# A nanobody against the sulfurtransferase subunit TusB

The surface of TusB covered by this nanobody was formed by helices and their adjoining loops, with exposed leucines lying among polar and charged side chains. The target came from an uncultured Pseudoteredinibacter species. Every structure and every judgment of binding described here was a prediction, unsupported by affinity measurements.

Target sequence: MSSLHTINTQQTEAMQHCSTCCTSKDAILFFADGVLHTLIQKEMAALKQKGIALYVLSDDLIARGLPTDSSLVQAINYDRWVDLTASYKNSVNWS

Starting nanobody, numbered sequentially along the chain: DVQLVESGGGLVQPGGSLRLSCAASESTLSRSTVAWYRQGPGEQRELVAVIDIRGTTAYADSVKGRFTISRDNAKNMVYLLMSNLRPEDTAVYYCNRLGRSPWGQGTQVTVSS

Structure prediction before any mutation:
């Protein structure tokens, strides 16, 4: 079972609940205020070590003046988000 | 490049509180995303709290519910209120604009009974 998880909030509880549900077949996409989680490198490294693919919407980083060049989390555009959604069996949003 | 200056550290008992301050000598913090990092003995520096230019905050899981980052743009200051401190919070604390050089000297926080 492979899920694309999306997180649109900076709230730690959403991230905690999401990480509990993720398997190594899953991916997480951070967008809106959720992009702030990608700045916490220790937590991103832990997720990546579990085999979870990590993505962030570049438009939302740029809108907030945040860097787009993380080695842990791949910055993507809306076209790539569409492709990701199609490649996973289902999607779950955490807000 | 502007160095940020940290202050407010000290020795505190477990369960205690401290407020750290972050000041810039010449430039405005109001147009910057600012984060607090900490570095314990023999460890790498880790981000614990961040506040963006809109005032939106995020926290590392290890400090959620105990630490609060805030900013006062009129005073050009960023703060970290640390509550319910634990021995594992012992570290040198730094404020920084997302890893940009130069780093300040930091402020030591020691939580010991």
């Amino acid at each position: 079972m492979s899920s694309l998880h999306t997180i649109n909030t900076q709230q730690t509880e959403a991230m905690q609940h999401c990480s509990t549900c993720c398997t190594s077949k899953d991916a997480i996409l951070f967008f809106a205020d959720g992009v702030l989680h990608t700045l916490i490198q220790k937590e991103m490294a832990a997720l990546k070590q579990k085999g979870i693919a990590l993505y962030v919407l570049s438009d939302d980083l740029i809108a907030r003046g945040l860097p787009t060049d993380s080695s842990l989390v791949q910055a993507i555009n809306y076209d790539r988000w569409v492709d990701l959604t199609a490649s996973y069996k289902n999607s779950v949003n955490w807000s | 490049d502007v160095q940020l200056v940290e202050s407010g550290g000290g020795l505190v008992q477990p369960g205690g509180s401290l407020r750290l301050s972050c000041a810039a000598s010449e430039s405005t913090l109001s147009r910057s995303t600012v984060a607090w990092y900490r570095q314990g003995p023999g460890e790498q520096r880790e981000l614990v709290a961040v506040i963006d230019i809109r005032g939106t905050t995020a926290y590392a899981d290890s400090v959620k519910g105990r630490f609060t980052i805030s900013r006062d743009n009129a005073k050009n200051m960023v703060y970290l209120l640390m509550s319910n401190l634990r021995p594992e919070d012992t570290a040198v604390y730094y404020c920084n604009r997302l890893g940009r050089s130069p780093w300040g000297q930091g402020t030591q926080v020691t939580v010991s009974s």

In the starting model, the nanobody's Thr33 (CDR1) lay against target Leu66, while Leu47 (framework) and Val50 (CDR2) covered target Leu39. Also in CDR2, Ala58 met target Leu36, and Thr56 met target Gln10, Asp33 and Leu36. Framework Glu46 formed a salt bridge with target Lys42, and Asp61 made hydrogen bonds with target Gln16 and Glu43. Each variant was built from, and compared with, the best design so far, called the reference.

1. A58L/S101T was expected to reduce affinity. Ala58 had touched only target Leu36, whereas leucine also reached His37 and Ile40. However, the nanobody's Asp61 lost its hydrogen bonds and sat near the like charge of target Glu43, and Leu47 left target Leu39. Position 101, in CDR3, made no stable contact with either side chain. The losses may have outweighed the added packing, and the starting design remained the reference.

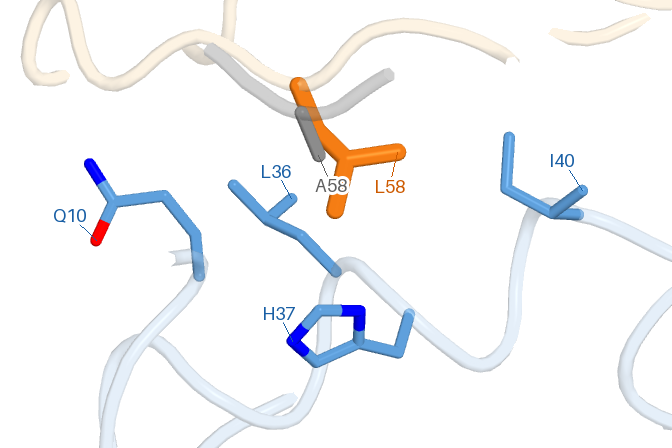
A58L beside target Gln10, Leu36, His37 and Ile40, with the old side chain in gray, the new one in orange and target residues in blue. Here and below, any dashes link polar atoms that lie close in one sampled model; the text goes by what most predictions agree on, which may be fewer bonds.

2. L29I/G55D/L98V was favored by the calculation and became the reference. In CDR3, Leu98 had only grazed target Leu39, Leu66 and Pro67, but the shorter, branched valine settled against both leucines. Positions 29 (CDR1) and 55 (CDR2) had no lasting contact before or after. A better nonpolar fit at 98 was the likeliest explanation, though it was not tested alone. The gain came even as the nanobody's Asp52 approached the like charge of target Asp33.

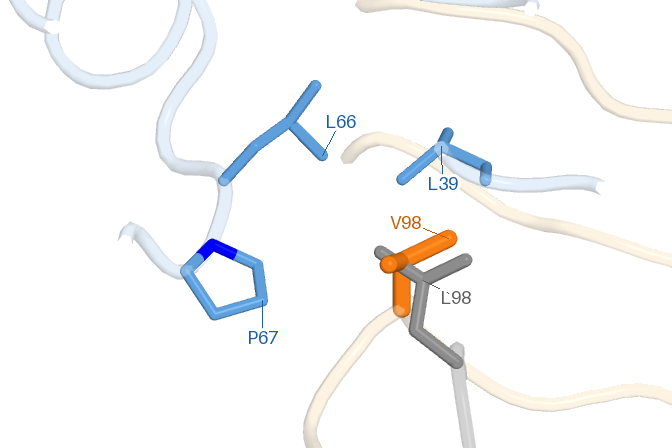
L98V with target Leu39, Leu66 and Pro67.

3. S32L/A58L left predicted affinity essentially unchanged. Position 32, in CDR1, stayed clear of the target, while Leu58 again added target His37 and Ile40 to its contacts. The nanobody's Asp52 gained packing on target Arg64 and its Lys64 bonded to target Thr12, but Asp61 lost its hydrogen bonds. Gains and losses appeared to cancel, and neither substitution was kept.

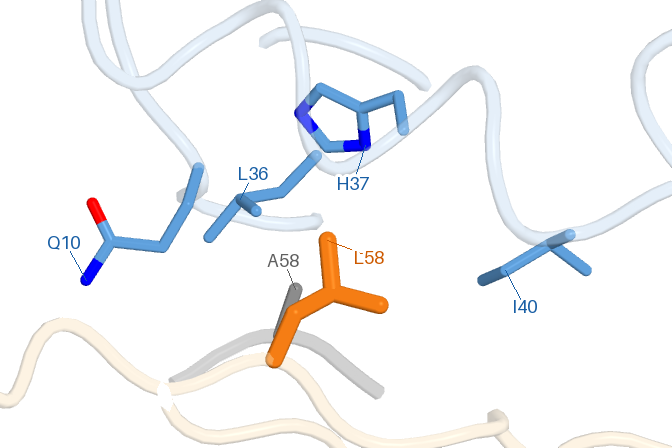
A58L with target Gln10, Leu36, His37 and Ile40.

4. The calculation strongly disfavored D52A/T56V, which yielded no reliable model of the complex. In the reference, Asp52 of CDR2 formed a salt bridge with target Arg64, which alanine could not supply. Valine preserved the shape of Thr56 but removed its hydroxyl beside the polar target residues Gln10 and Asp33. Either change could have been responsible, and both were discarded.

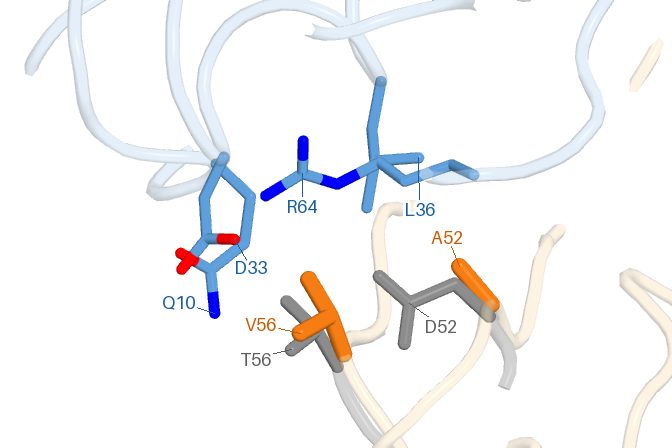
D52A/T56V overlaid on the reference pose, with target Gln10, Asp33, Leu36 and Arg64.

5. A58L alone was neither favored nor disfavored. Leucine extended the contact from target Leu36 to Gln10, His37 and Ile40, and the nanobody's Lys64 again bonded to target Thr12. Once more Asp61 lost its bonds to target Gln16 and Glu43, a cost now traceable to this substitution. Covering more surface brought no net benefit, so Ala58 stayed.

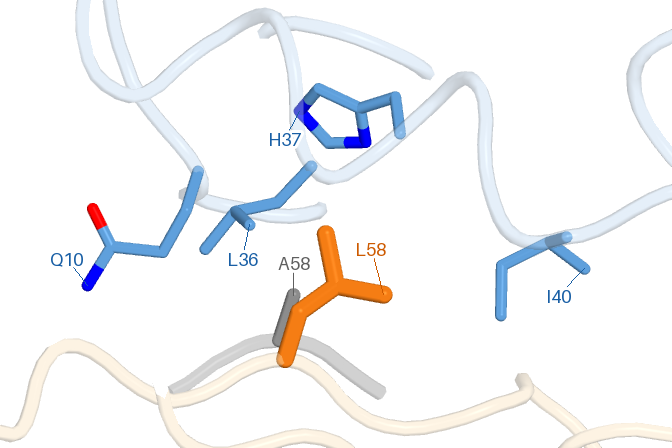
The single substitution A58L near target Gln10, Leu36, His37 and Ile40.

6. For I29L/A58L/V98A, the prediction was reduced affinity. Leu58 made the same trade as in variant 5, and position 29 remained out of contact. Val98 had spanned target Leu39 and Leu66, but alanine reached only Leu66. Since A58L alone was neutral, lost packing at 98 was the most plausible cause, although a contribution from I29L could not be excluded. The reference stood.

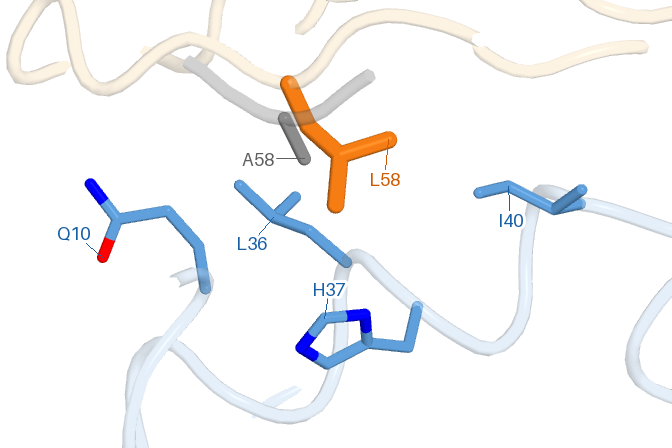
A58L in variant 6, with target Gln10, Leu36, His37 and Ile40.

7. T33M/T56S/T57N was expected to reduce affinity sharply, and no dependable binding orientation emerged. The nanobody's Thr33 had hydrogen-bonded to the backbone of target Arg64 and rested on Leu66; methionine was longer and lacked the hydroxyl. In CDR2, serine removed a methyl group from the well-packed Thr56, while Thr57 had only brushed target Gln10 and Leu36. Crowding at 33 and poorer packing at 56 were both possible, and nothing was retained.

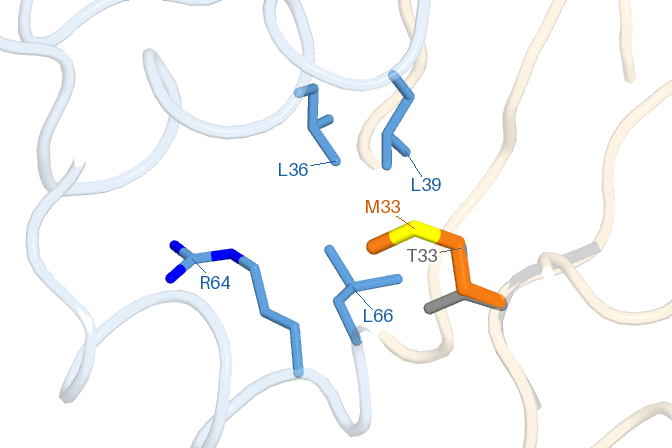
T33M placed on the reference pose among target Leu36, Leu39, Arg64 and Leu66.

8. R54Y/A58G/V98F was heavily disfavored, with no trustworthy complex predicted. Arg54 of CDR2 had formed a salt bridge with target Asp33, despite lying near target Arg64, and tyrosine removed its charge. Glycine took away the methyl group that met target Leu36, and phenylalanine put a large ring where valine had fitted against Leu39 and Leu66. The effects could not be separated, and the variant was dropped.

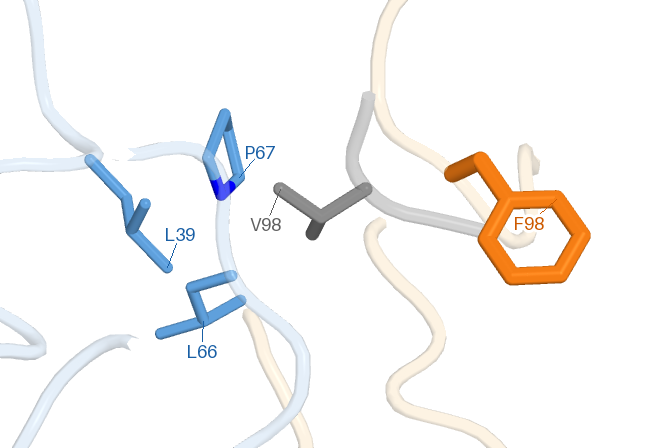
V98F superimposed on the reference pose, with target Leu39, Leu66 and Pro67.

9. A large loss of affinity was predicted for T33H/D52H/Y59S, which could not be placed on the target with confidence. Histidine rings replaced both the threonine that bonded to the backbone of target Arg64 and the aspartate that paired with its side chain. Tyr59 of CDR2 had only skimmed target Thr12 and Ile40. Disruption around target Arg64 therefore seemed the likelier cause, and the reference was kept.

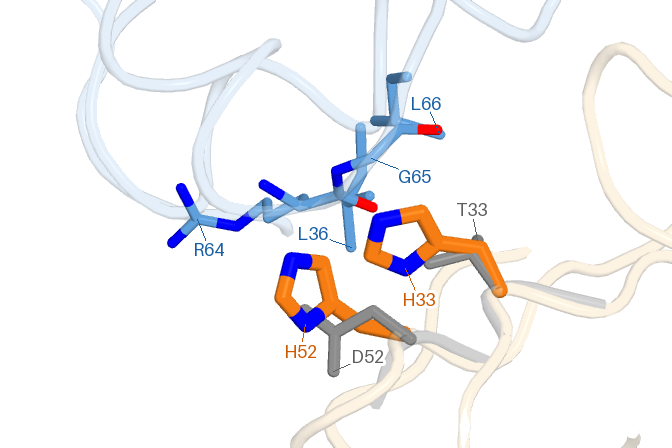
T33H/D52H laid onto the reference pose near target Leu36, Arg64, Gly65 and Leu66.

10. T33Y/A58Y was also strongly disfavored and gave no convincing bound structure. Aromatic rings replaced small side chains facing target Arg64 and Leu66 at one position and Leu36 at the other. Position 58 had tolerated leucine, but tyrosine may have been too large for either site. Neither substitution went forward.

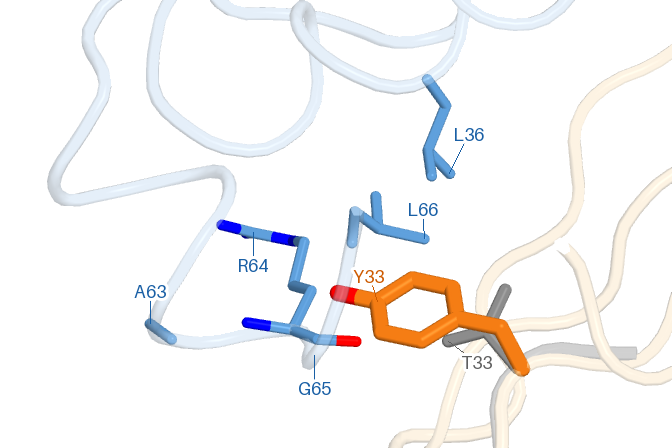
T33Y overlaid on the reference pose, with target Leu36, Ala63, Arg64, Gly65 and Leu66.

11. T33I/Y59F was expected to reduce affinity greatly. Isoleucine still met target Leu66 but lost the hydrogen bond to the Arg64 backbone, and the salt bridge from the nanobody's Asp52 to Arg64 also disappeared. Phe59 kept the faint contacts of tyrosine with target Thr12 and Ile40. The changed contacts thus pointed to position 33, without showing whether added bulk or the missing hydroxyl mattered more. The variant was set aside.

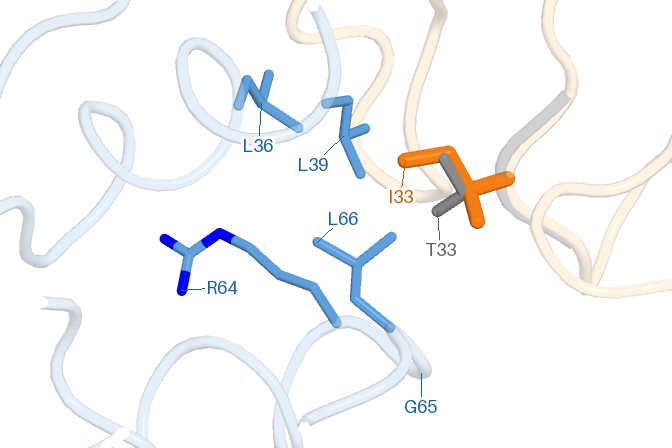
T33I with target Leu36, Leu39, Arg64, Gly65 and Leu66.

12. T33A was expected to enhance affinity and became the new reference. Alanine gave up the hydrogen bond and only lightly touched target Arg64, Gly65 and Leu66. In exchange, the nanobody's Asp52 and Ile53 packed against Arg64, Asp52 escaped the like charge of target Asp33, and Thr57 gained a backbone hydrogen bond with target Gln10. The threonine hydroxyl was therefore dispensable. A smaller residue apparently let CDR2 seat more closely, consistent with the poor results of every variant that had enlarged position 33.

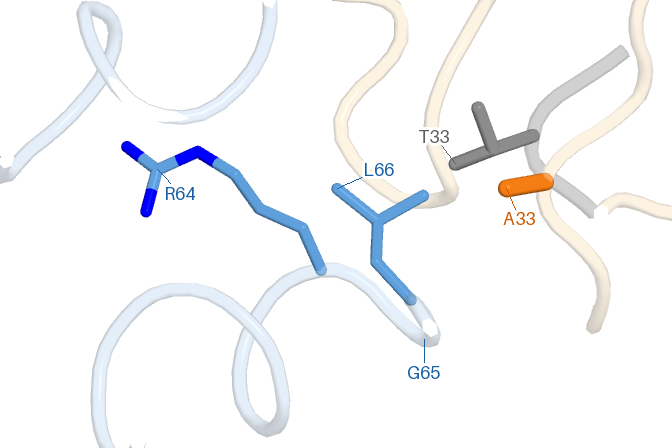
T33A beside target Arg64, Gly65 and Leu66.

13. The calculation weighed heavily against V50A/D52G/I53G and found no credible binding mode. These CDR2 substitutions trimmed the valine covering target Leu39, removed the salt bridge to Arg64 and deleted the isoleucine side chain lying on Arg64 and Gly65. The glycines may also have loosened the loop. No single loss could be blamed, and all three original residues were retained.

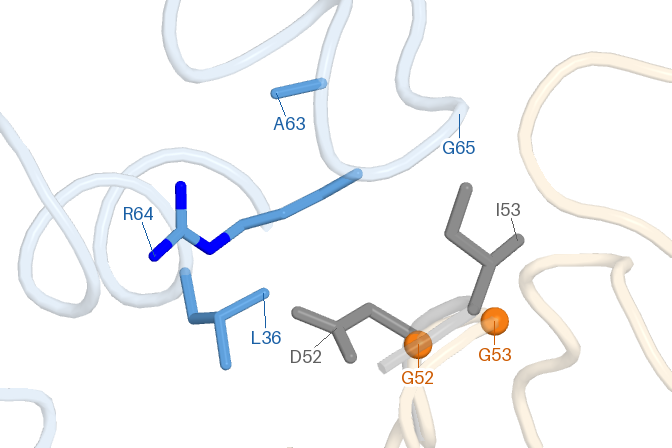
D52G/I53G placed on the reference pose, with target Leu36, Ala63, Arg64 and Gly65.

14. S32L/G99N was favored and replaced the reference. Neither new side chain made a stable contact, and the slight touch of Gly99 (CDR3) on target Pro67 was lost. Elsewhere, the nanobody's Ile53 gained packing on target Ala63 and a main-chain hydrogen bond with Arg64, while Asp61 lost its bond to target Gln16. An indirect adjustment of the loops was plausible, but the contacts did not reveal which substitution produced it.

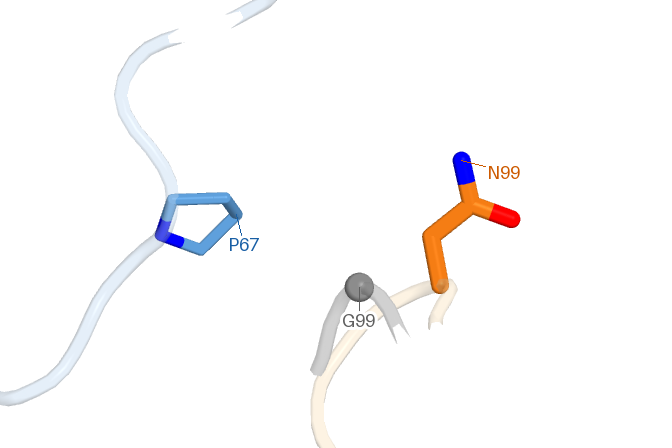
G99N near target Pro67.

15. I53E/R54Y/T56I brought a steep fall in predicted affinity. The nanobody shifted on the target, and Glu53 kept only its packing on target Arg64, losing Ala63, Gly65 and the main-chain bond. Tyr54 replaced a repulsion from Arg64 with packing, and Ile56 retained the neighbors of threonine. However, the hydrogen bonds from Thr57 to target Gln10 and from the nanobody's Lys64 to target Thr12 disappeared. A charge-complementary glutamate did not rescue the combination, perhaps because shape mattered more here. The reference was unchanged.

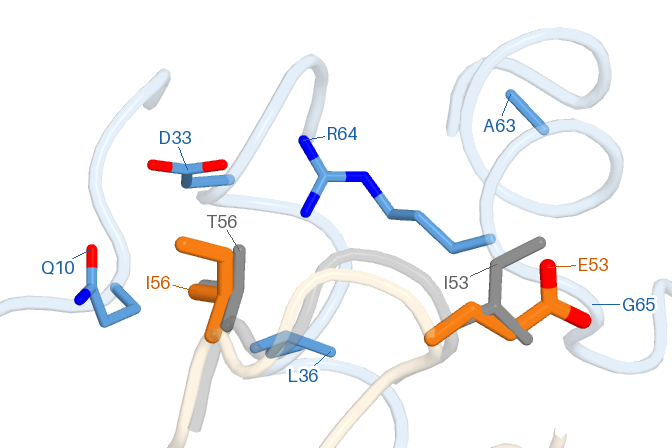
I53E/T56I with target Gln10, Asp33, Leu36, Ala63, Arg64 and Gly65.

16. S30G/A58L made no appreciable difference to predicted affinity. Position 30, in CDR1, had no steady contact either way. Leu58 again reached beyond target Leu36 to Gln10, His37 and Ile40, but the backbone bond between Thr57 and target Gln10 was lost. Extra packing again seemed to be offset by lost hydrogen bonding, and the variant was not adopted.

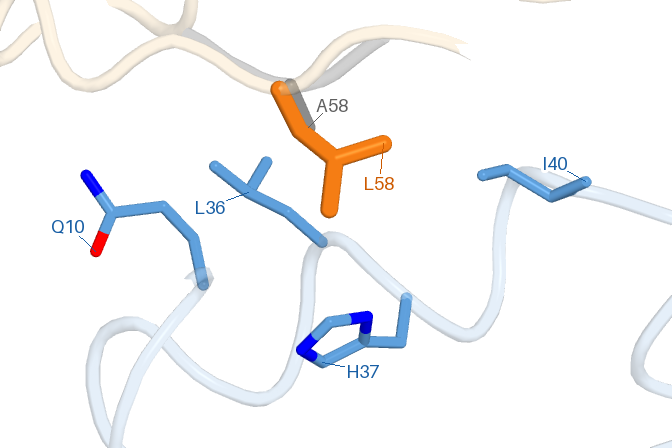
A58L in variant 16, with target Gln10, Leu36, His37 and Ile40.

The best design was variant 14, which carried L29I/S32L/T33A/G55D/L98V/G99N. Its interface was modelled with confidence, and it was strongly favored over the starting nanobody.

Final sequence: DVQLVESGGGLVQPGGSLRLSCAASESTISRLAVAWYRQGPGEQRELVAVIDIRDTTAYADSVKGRFTISRDNAKNMVYLLMSNLRPEDTAVYYCNRVNRSPWGQGTQVTVSS

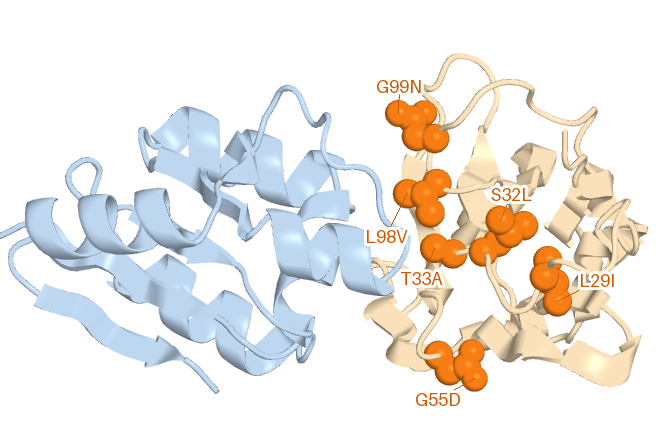
The final complex, with the target in pale blue, the nanobody in pale orange and side chains that differ from the start as orange spheres.

Overall, the predictions favored a closely seated CDR2 with compact side chains nearby. The clearest preference was for a small residue at nanobody position 33, apparently leaving room for acidic Asp52 to pair with target Arg64 and nonpolar Ile53 to lie along Ala63, Arg64 and Gly65. Target Leu39 was covered by aliphatic Leu47, Val50 and Val98, with valine at 98 present in better designs than leucine, alanine or phenylalanine. Thr56 suited the mixed surface of target Gln10, Asp33 and Leu36, and alanine sufficed at 58. Framework charges completed the interface, with Glu46 paired to target Lys42 and Lys64 to target Glu13.

Variants that enlarged position 33, removed the charge at 52 or 54, or replaced Ile53 or Thr56 were all strongly disfavored, although always in combination with other substitutions. Leucine at 58 added contacts without predicted benefit. The calculations favored added packing only where the fit of the surrounding interface was largely preserved.